# Shaping a minibinder against NosL

The starting design is a 64-residue helical minibinder that rests its first two helices against the bacterial nitrous oxide reductase accessory protein NosL.

Starting design: QEEKLSTREKFKILREELKKQGLEDDFEEIMYRFKGFLYRLGPEVNITESTVKDFVREYKERKQ

Target: MIRHGILLSLLLLLAGCGEEAPAARPKAVALNAEALGHYCQMNVLEHEGPKAQIHLAHNPNPVWFSQVRDAVAFTRLPEEPKDYVAIYVSDMDKAESWASPGAENWVEARDAYFVIESTKRGGMGADEAISFGTEQGALAFAASNGGRVVRFDDIPTEYVLAFSESPGENTRQRDTHGGSAHEVEK

A model of the two together, with the target as the first chain:
């Protein structure tokens, strides 16, 4: 009799453990008028193209980025916090248009596919890492716009820290090969 | 806590200094060059307000 009562108490304790706050990822936050870009210091809604948000373990608000490349740069700069709990990027397969990536249109960066070295520039005019929820969507974009498909962790650090020359760019055609080795020298 | 400028604070100072120096049209270029600068220096170098202002001044001198 008493042994069965003790066993029931242990089972109740185990049931309580199931309600512990698991390390659940925070949900993506919709684009809004308060989304101030971390690097650009401007509202991310002022720019077209794919967006990004990074959630940190002890910050209730995401870090916003006007361009996906800038979220990648955040993960590579040694001074930036490293306690990521989620990284979300726009899914450009589902975007209404380049100008309207969608306020609630997010995929996790590590589940996404990225086109780099395409002719399509980001909302601030930089060479972009254009994000897609599927490999097929990314490959279709690259077929139309150039570039190559990579995963989030394979986006080159030099790519996201470089500035392409604006006025003199046509003296060096970007993509006879799709490579960017020439950029390192500059 | 306030021992070093945060990255957000550095970019705020950068944007303010560009306005002061009449370089607002160059903000996008300078933003990426400054990111590259931070990356190359690494985390141990203390970046102060003076460091940011000097970066803008040197950019302006090179542009000429």
């Amino acid at each position: 009799m008493i042994r069965h009562g003790i066993l029931l108490s242990l089972l109740l304790l185990l049931a309580g453990c199931g309600e512990e706050a698991p390390a659940a990822r925070p949900k993506a936050v919709a684009l809004n008028a308060e989304a101030l870009g971390h690097y650009c210091q401007m509202n991310v809604l002022e720019h077209e193209g794919p967006k990004a948000q990074i959630h940190l373990a002890h910050n209730p608000n995401p870090v916003w980025f006007s361009q996906v490349r800038d979220a990648v740069a955040f993960t590579r700069l040694p001074e930036e916090p490293k306690d990521y709990v989620a990284i979300y990027v726009s899914d450009m397969d589902k975007a209404e248009s380049w100008a309207s990536p969608g306020a609630e249109n997010w995929v996790e960066a590590r589940d996404a596919y990225f086109v780099i070295e395409s002719t399509k520039r980001g909302g601030m005019g930089a060479d972009e890492a254009i994000s897609f929820g599927t490999e097929q969507g990314a490959l279709a974009f690259a077929a139309s716009n150039g570039g190559r498909v990579v995963r989030f962790d394979d986006i080159p650090t030099e790519y996201v820290l470089a500035f392409s020359e604006s006025p003199g760019e046509n003296t060096r055609q970007r993509d006879t090969h799709g490579g960017s080795a020439h950029e390192v020298e500059k | 806590q306030e021992e070093k400028l945060s990255t957000r604070e550095k970019f705020k100072i950068l944007r303010e200094e560009l306005k002061k120096q009449g370089l607002e049209d160059d903000f996008e270029e300078i933003m990426y060059r400054f990111k590259g600068f931070l990356y190359r220096l690494g985390p141990e170098v203390n970046i102060t307000e003076s460091t940011v202002k000097d970066f803008v001044r040197e950019y302006k001198e090179r542009k000429q």

Helix 1 lies along the target loop from His38 to Met42 and reaches target Glu79 and Glu80. Helix 2 crosses a surface that includes target Tyr39, Asp70, Met124, Leu161 and Phe163. Both chains have a Tyr39.

All structures and outcomes here are computed predictions, and none has been checked by experiment. Each mutant is built on and compared with the baseline, the best design so far.

## 1. Phe11→Leu

Binder Phe11 rests against target Tyr39; what happens with leucine there? Predicted affinity decreases. Leu11 still meets that tyrosine, but the binder loses packing against target His38, Met42 and Cys40. The larger, flat ring may help seat the binder along this loop.

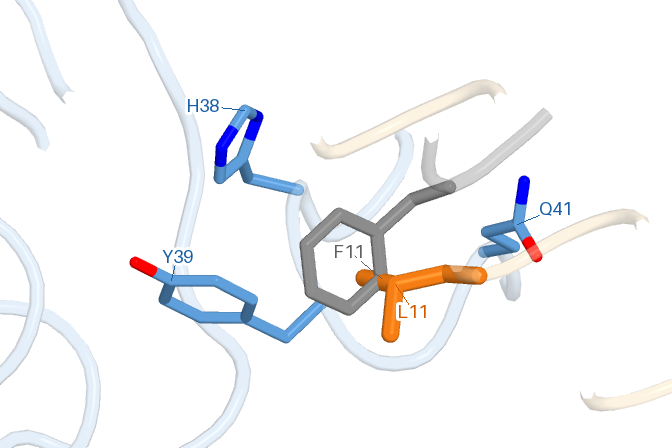
Phe11→Leu, with the old side chain in gray, the new one in orange and target His38, Tyr39 and Gln41 in blue. Each close-up shows one of several predicted models, with close polar atoms joined by dashes; the text goes by what most predictions agree on, which may be fewer bonds.

## 2. Arg15→Lys and Gly36→Lys

Binder Arg15 hydrogen-bonds to the backbone of target Cys40 and lies against Gln41 and Met42, while binder Gly36 grazes target Leu161. What if both become lysine?

The modelled interface improves, and this mutant becomes the baseline. Lys15 bonds to the backbone of target Gln41 as well as Cys40, while Lys36 only brushes target Leu161, and binder Met31 loses touch with target Cys40. Lysine may fit the loop's backbone more neatly, but neither change is tested alone.

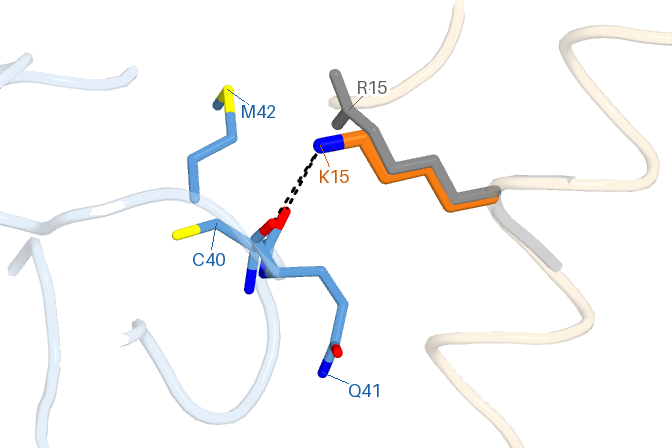
Arg15→Lys beside target Cys40, Gln41 and Met42.

## 3. Glu29→Arg and Tyr39→Asp

Binder Glu29 leans on target Phe163, and binder Tyr39 covers target Leu77, Thr157 and Leu161. How do arginine and aspartate fare in their places?

The mutant scores far below the baseline and has no reliable placement on the target. A short, charged aspartate probably suits that largely nonpolar patch poorly, although Arg29 may contribute.

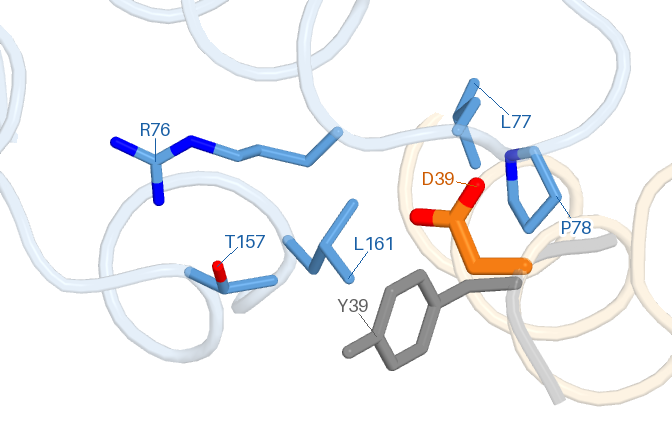
Binder Tyr39→Asp, overlaid on the baseline pose, with target Leu77, Thr157 and Leu161.

## 4. Met31→Lys

What follows when binder Met31, which touches target Tyr39, becomes lysine? Predicted binding is much weaker, and the binder's position becomes uncertain. Both side chains are long and flexible, so the likely cost is placing a charge where the target favors nonpolar packing.

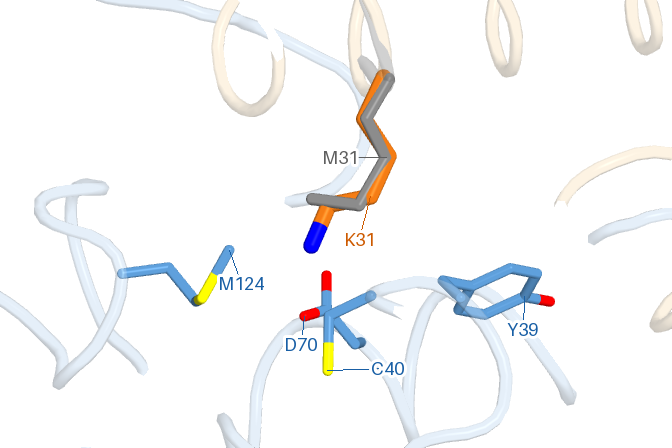
Met31→Lys, overlaid on the baseline pose, with target Tyr39, Cys40, Asp70 and Met124.

## 5. Lys12→Tyr and Glu29→Val

Binder Lys12 just reaches target Gln41, and binder Glu29 sits against target Phe163. What do tyrosine and valine do here?

Predicted affinity is about the same, so the baseline stays. Each new residue makes the same contact as its predecessor, and the binder picks up packing elsewhere against target Leu77 and Glu79. Neither original charge appears essential.

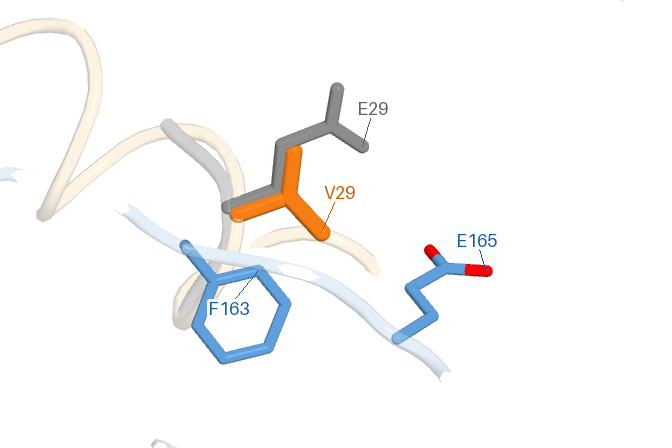
Glu29→Val near target Phe163 and Glu165.

## 6. Lys10→Arg

Binder Lys10 forms a salt bridge with target Glu79; how does arginine compare? It scores about level with the baseline and is not kept. Arg10 forms the same bridge, which suggests that the two positive side chains are interchangeable here.

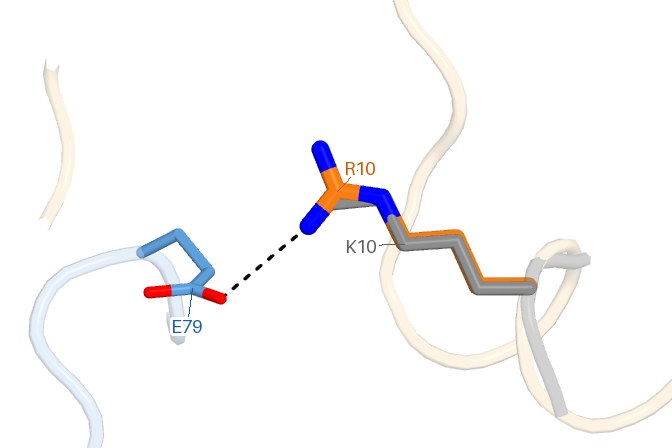
Lys10→Arg next to target Glu79.

## 7. Glu29→Trp and Pro43→Trp

Binder Glu29 contacts target Phe163, and Pro43, in the binder loop after helix 2, meets target Pro78. What comes of tryptophan at both sites?

The modelled interface deteriorates sharply, leaving no dependable pose. The bulky rings may crowd the target, or tryptophan may distort the binder's loop, but the effects of the two changes cannot be separated.

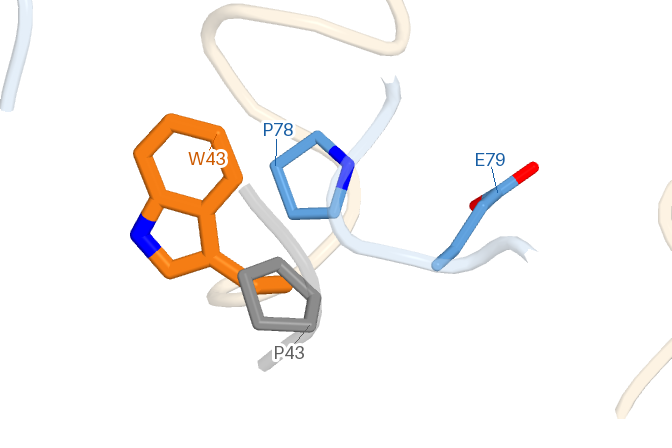
Pro43→Trp, overlaid on the baseline pose, with target Pro78 and Glu79.

## 8. Phe11→Met

How does methionine behave in place of binder Phe11, against target Tyr39? Predicted binding is weaker. Met11 touches target Tyr39 and Gln41, and binder Thr7 gains contact with target His38, but binder Lys15 loses its bond to the target's Gln41 backbone. Since leucine also falls short, this position seems to need an aromatic shape as well as nonpolar character.

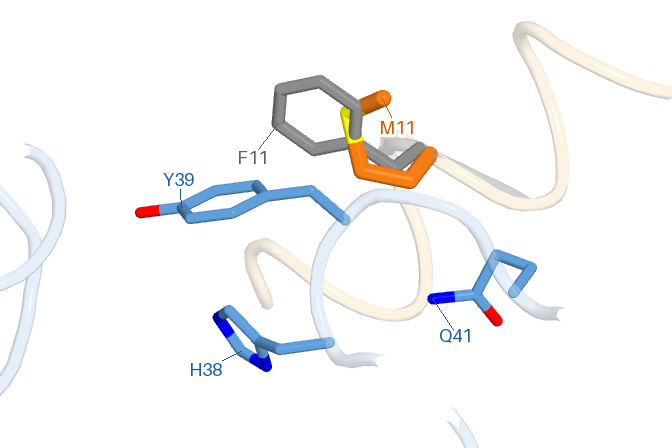
Phe11→Met beside target His38, Tyr39 and Gln41.

## 9. Phe27→Met and Leu38→Lys

Binder Phe27 nestles against target Cys40 and Met124, while binder Leu38 skims target Leu77 and Glu79. What is the effect of methionine and lysine, respectively?

Predicted affinity decreases steeply, and no trustworthy arrangement of the complex emerges. Losing the ring could loosen the packing, and a charge replacing leucine could unsettle helix 2. Either or both may be responsible.

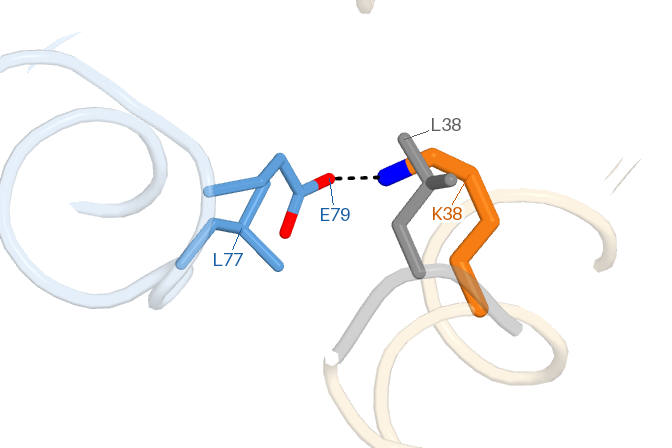
Leu38→Lys near target Leu77 and Glu79.

## 10. Tyr32→Phe

Binder Tyr32 hydrogen-bonds to target Gln67 and Asp70 and lies among target Arg69, Ala126 and Phe163. What happens when phenylalanine removes its hydroxyl?

The mutant scores below the baseline. The ring keeps most of its packing, but its hydrogen bonds vanish, as does the bond from binder Lys15 to target Cys40. The hydroxyl probably anchors helix 2 to this polar spot.

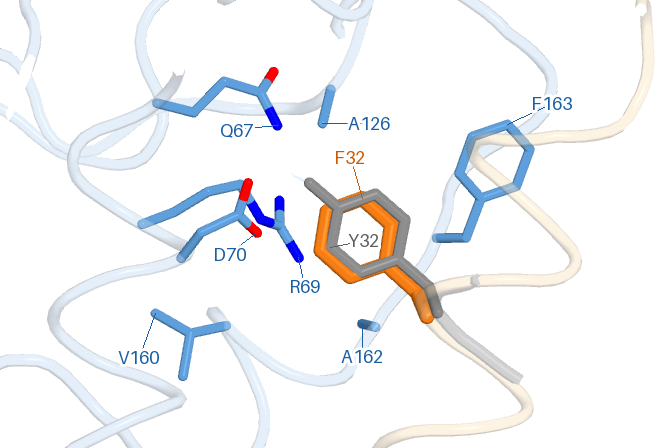
Tyr32→Phe among target Gln67, Arg69, Asp70, Ala126 and Phe163.

## 11. Met31→Ile

Binder Met31 lies against target Tyr39; what does isoleucine make of that site? The modelled interface deteriorates. Ile31 touches target Tyr39 and Cys40, and binder Phe27 reaches target Met42, yet binder Lys15 loses its bond to the target's Cys40 backbone. A branched side chain may fit this loop less comfortably than flexible methionine, despite the added contacts.

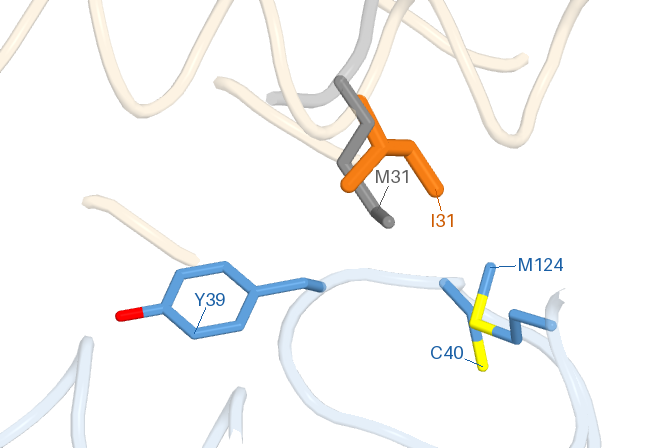
Met31→Ile with target Tyr39, Cys40 and Met124.

## 12. Thr7→Arg

Binder Thr7 sits against target Glu80 and hydrogen-bonds to it. How does arginine fare beside this acidic residue?

Predicted binding is far weaker, and the binder cannot be placed with confidence. Although opposite charges attract, the site may lack room for a side chain so much longer than threonine.

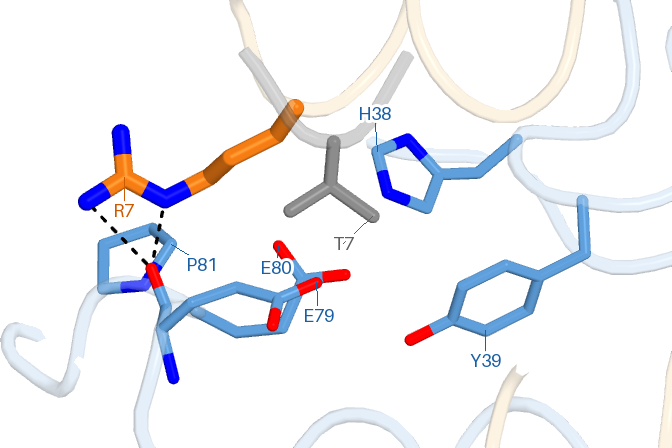
Thr7→Arg near target His38, Tyr39, Glu79 and Glu80.

## 13. Lys35→Met

Binder Lys35 touches target Tyr39 and forms a salt bridge with target Asp70. What results from an uncharged methionine?

Predicted affinity increases, and the change is carried forward. Met35 fits against target Tyr39 and Leu161. Binder Glu28 and Pro43 gain contact with target Ala126 and Glu79, respectively, though binder Lys15 gives up its bond to target Gln41. In these fairly nonpolar surroundings, the salt bridge may not have repaid the cost of stripping water from lysine.

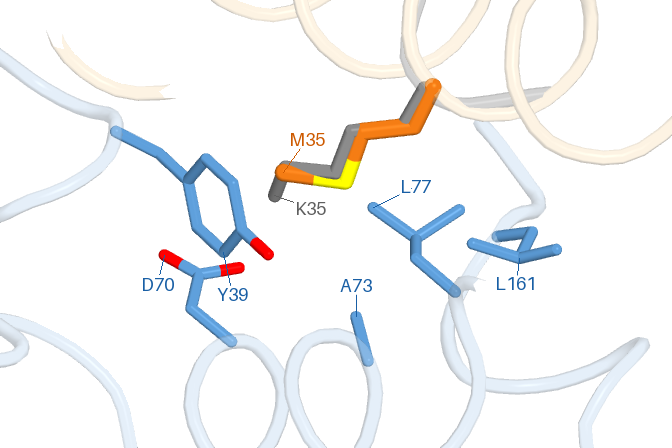
Lys35→Met among target Tyr39, Asp70, Ala73, Leu77 and Leu161.

## 14. Met35→Thr and Arg62→Glu

Binder Met35 spans target Tyr39 and Leu161, whereas Arg62, on the binder's helix 3, has no lasting contact with the target. What if they become threonine and glutamate?

The mutant scores far below the baseline, with its pose unresolved. Threonine is short, polar and less suited to helices, so it plausibly leaves the methionine site unfilled. This mutant alone cannot exclude an effect of the charge reversal.

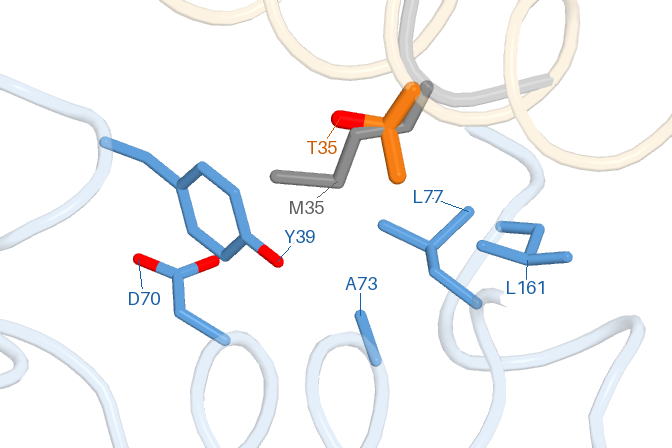
Met35→Thr among target Tyr39, Asp70, Ala73, Leu77 and Leu161.

## 15. Lys10→Gln and Pro43→Ala

Binder Lys10 pairs with the charge of target Glu79, and binder Pro43 rests on target Pro78 and Glu79. How does the design respond to glutamine and alanine?

Predicted binding is stronger, and both changes enter the baseline. Gln10 scarcely reaches target Glu79, Ala43 stays against target Pro78, and binder Thr7 gains a hydrogen bond to target His38. A small resettling of helix 1 could explain the gain, but neither change can be credited alone.

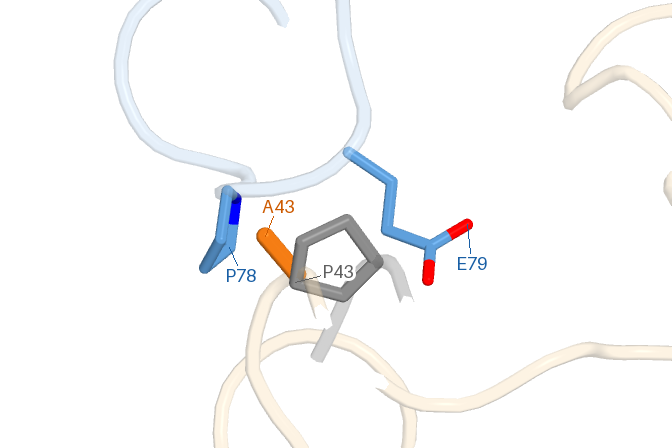
Pro43→Ala beside target Pro78 and Glu79.

## 16. Arg8→Ser and Arg62→Glu

Binder Arg8 lies against target His38, while binder Arg62 has no regular partner on the target. What do serine and glutamate bring?

The modelled interface is about as good as before, and the baseline stands. Ser8 only grazes target His38 and Gln41, and Glu62 remains unengaged. The packing of Arg8 seems dispensable, and tolerance of Glu62 here points to Thr35 as the likelier problem in mutant 14.

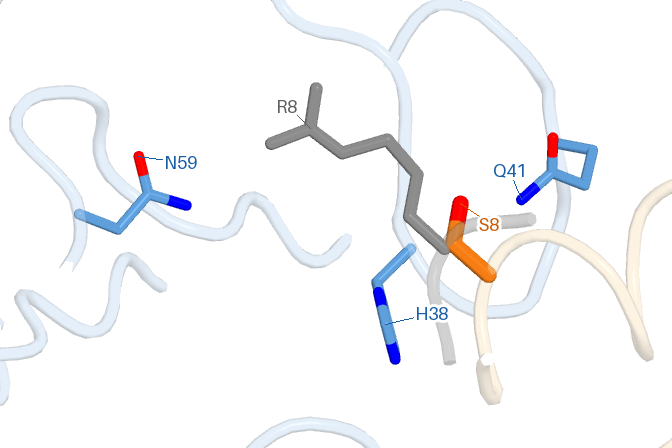
Arg8→Ser near target His38, Gln41 and Asn59.

## 17. Met31→Lys and Asp54→Glu

Binder Met31 now touches target Tyr39 and Met124, and binder Asp54, on helix 3, makes no consistent contact with the target. What happens with lysine and glutamate in their places?

Predicted affinity decreases greatly. The binder shifts, and neither new residue holds a contact with the target. Binder Thr7 loses its bond to target His38, while binder Tyr32 and Met35 lose packing against target Asp70 and Leu77, respectively. Lys31 is the probable cause, given its effect alone in mutant 4.

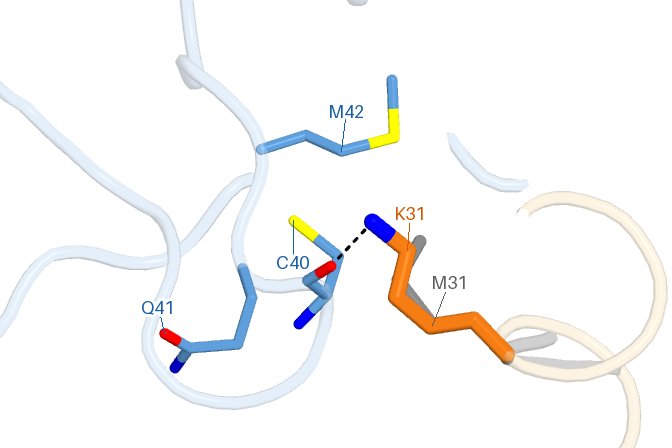
Met31→Lys, with the baseline binder overlaid on the new pose, near target Cys40, Gln41 and Met42.

## The final design and what NosL wants

Mutant 15 is the best design overall. It carries Lys10→Gln, Arg15→Lys, Lys35→Met, Gly36→Lys and Pro43→Ala, scores far above the start and has a confidently predicted interface.

Final design: QEEKLSTREQFKILKEELKKQGLEDDFEEIMYRFMKFLYRLGAEVNITESTVKDFVREYKERKQ

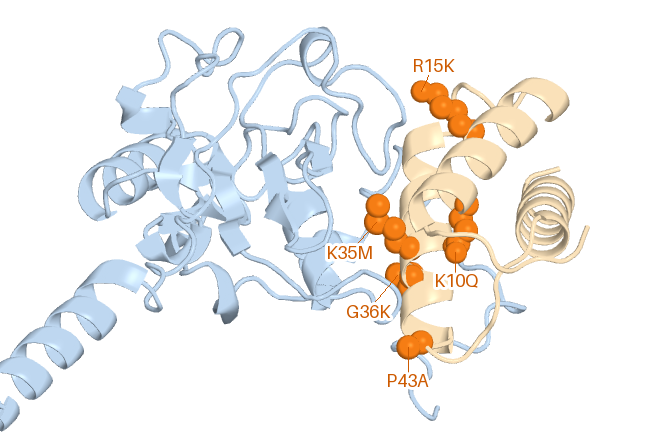
The final complex, with the target in pale blue, the binder in pale orange and side chains that differ from the start as orange spheres.

The predictions favor a nonpolar cluster around target Tyr39, with an aromatic ring at binder position 11 and flexible methionines at 31 and 35. Binder Phe27 extends this packing to target Cys40 and Met124, and binder Tyr39 to target Thr157 and Leu161. Both rings look worth keeping, though each is replaced only alongside another change.

Around that cluster, the predictions favor well-placed hydrogen bonds: from a small Thr7 on the binder to target His38 and Glu80, from binder Lys15 to the backbone of target Cys40, and from binder Tyr32 to target Gln67, Arg69 and Asp70. The starting salt bridges to target Asp70 and Glu79 appear unnecessary, and binder positions 8, 12 and 29 allow some variety.

The modelled outcomes argue against lysine or branched isoleucine at binder position 31, a long arginine at 7, and removing the ring at 11 or the hydroxyl at 32. With less certainty, they also discourage a short polar residue at 35, an acid at 39 and a bulky ring at 43.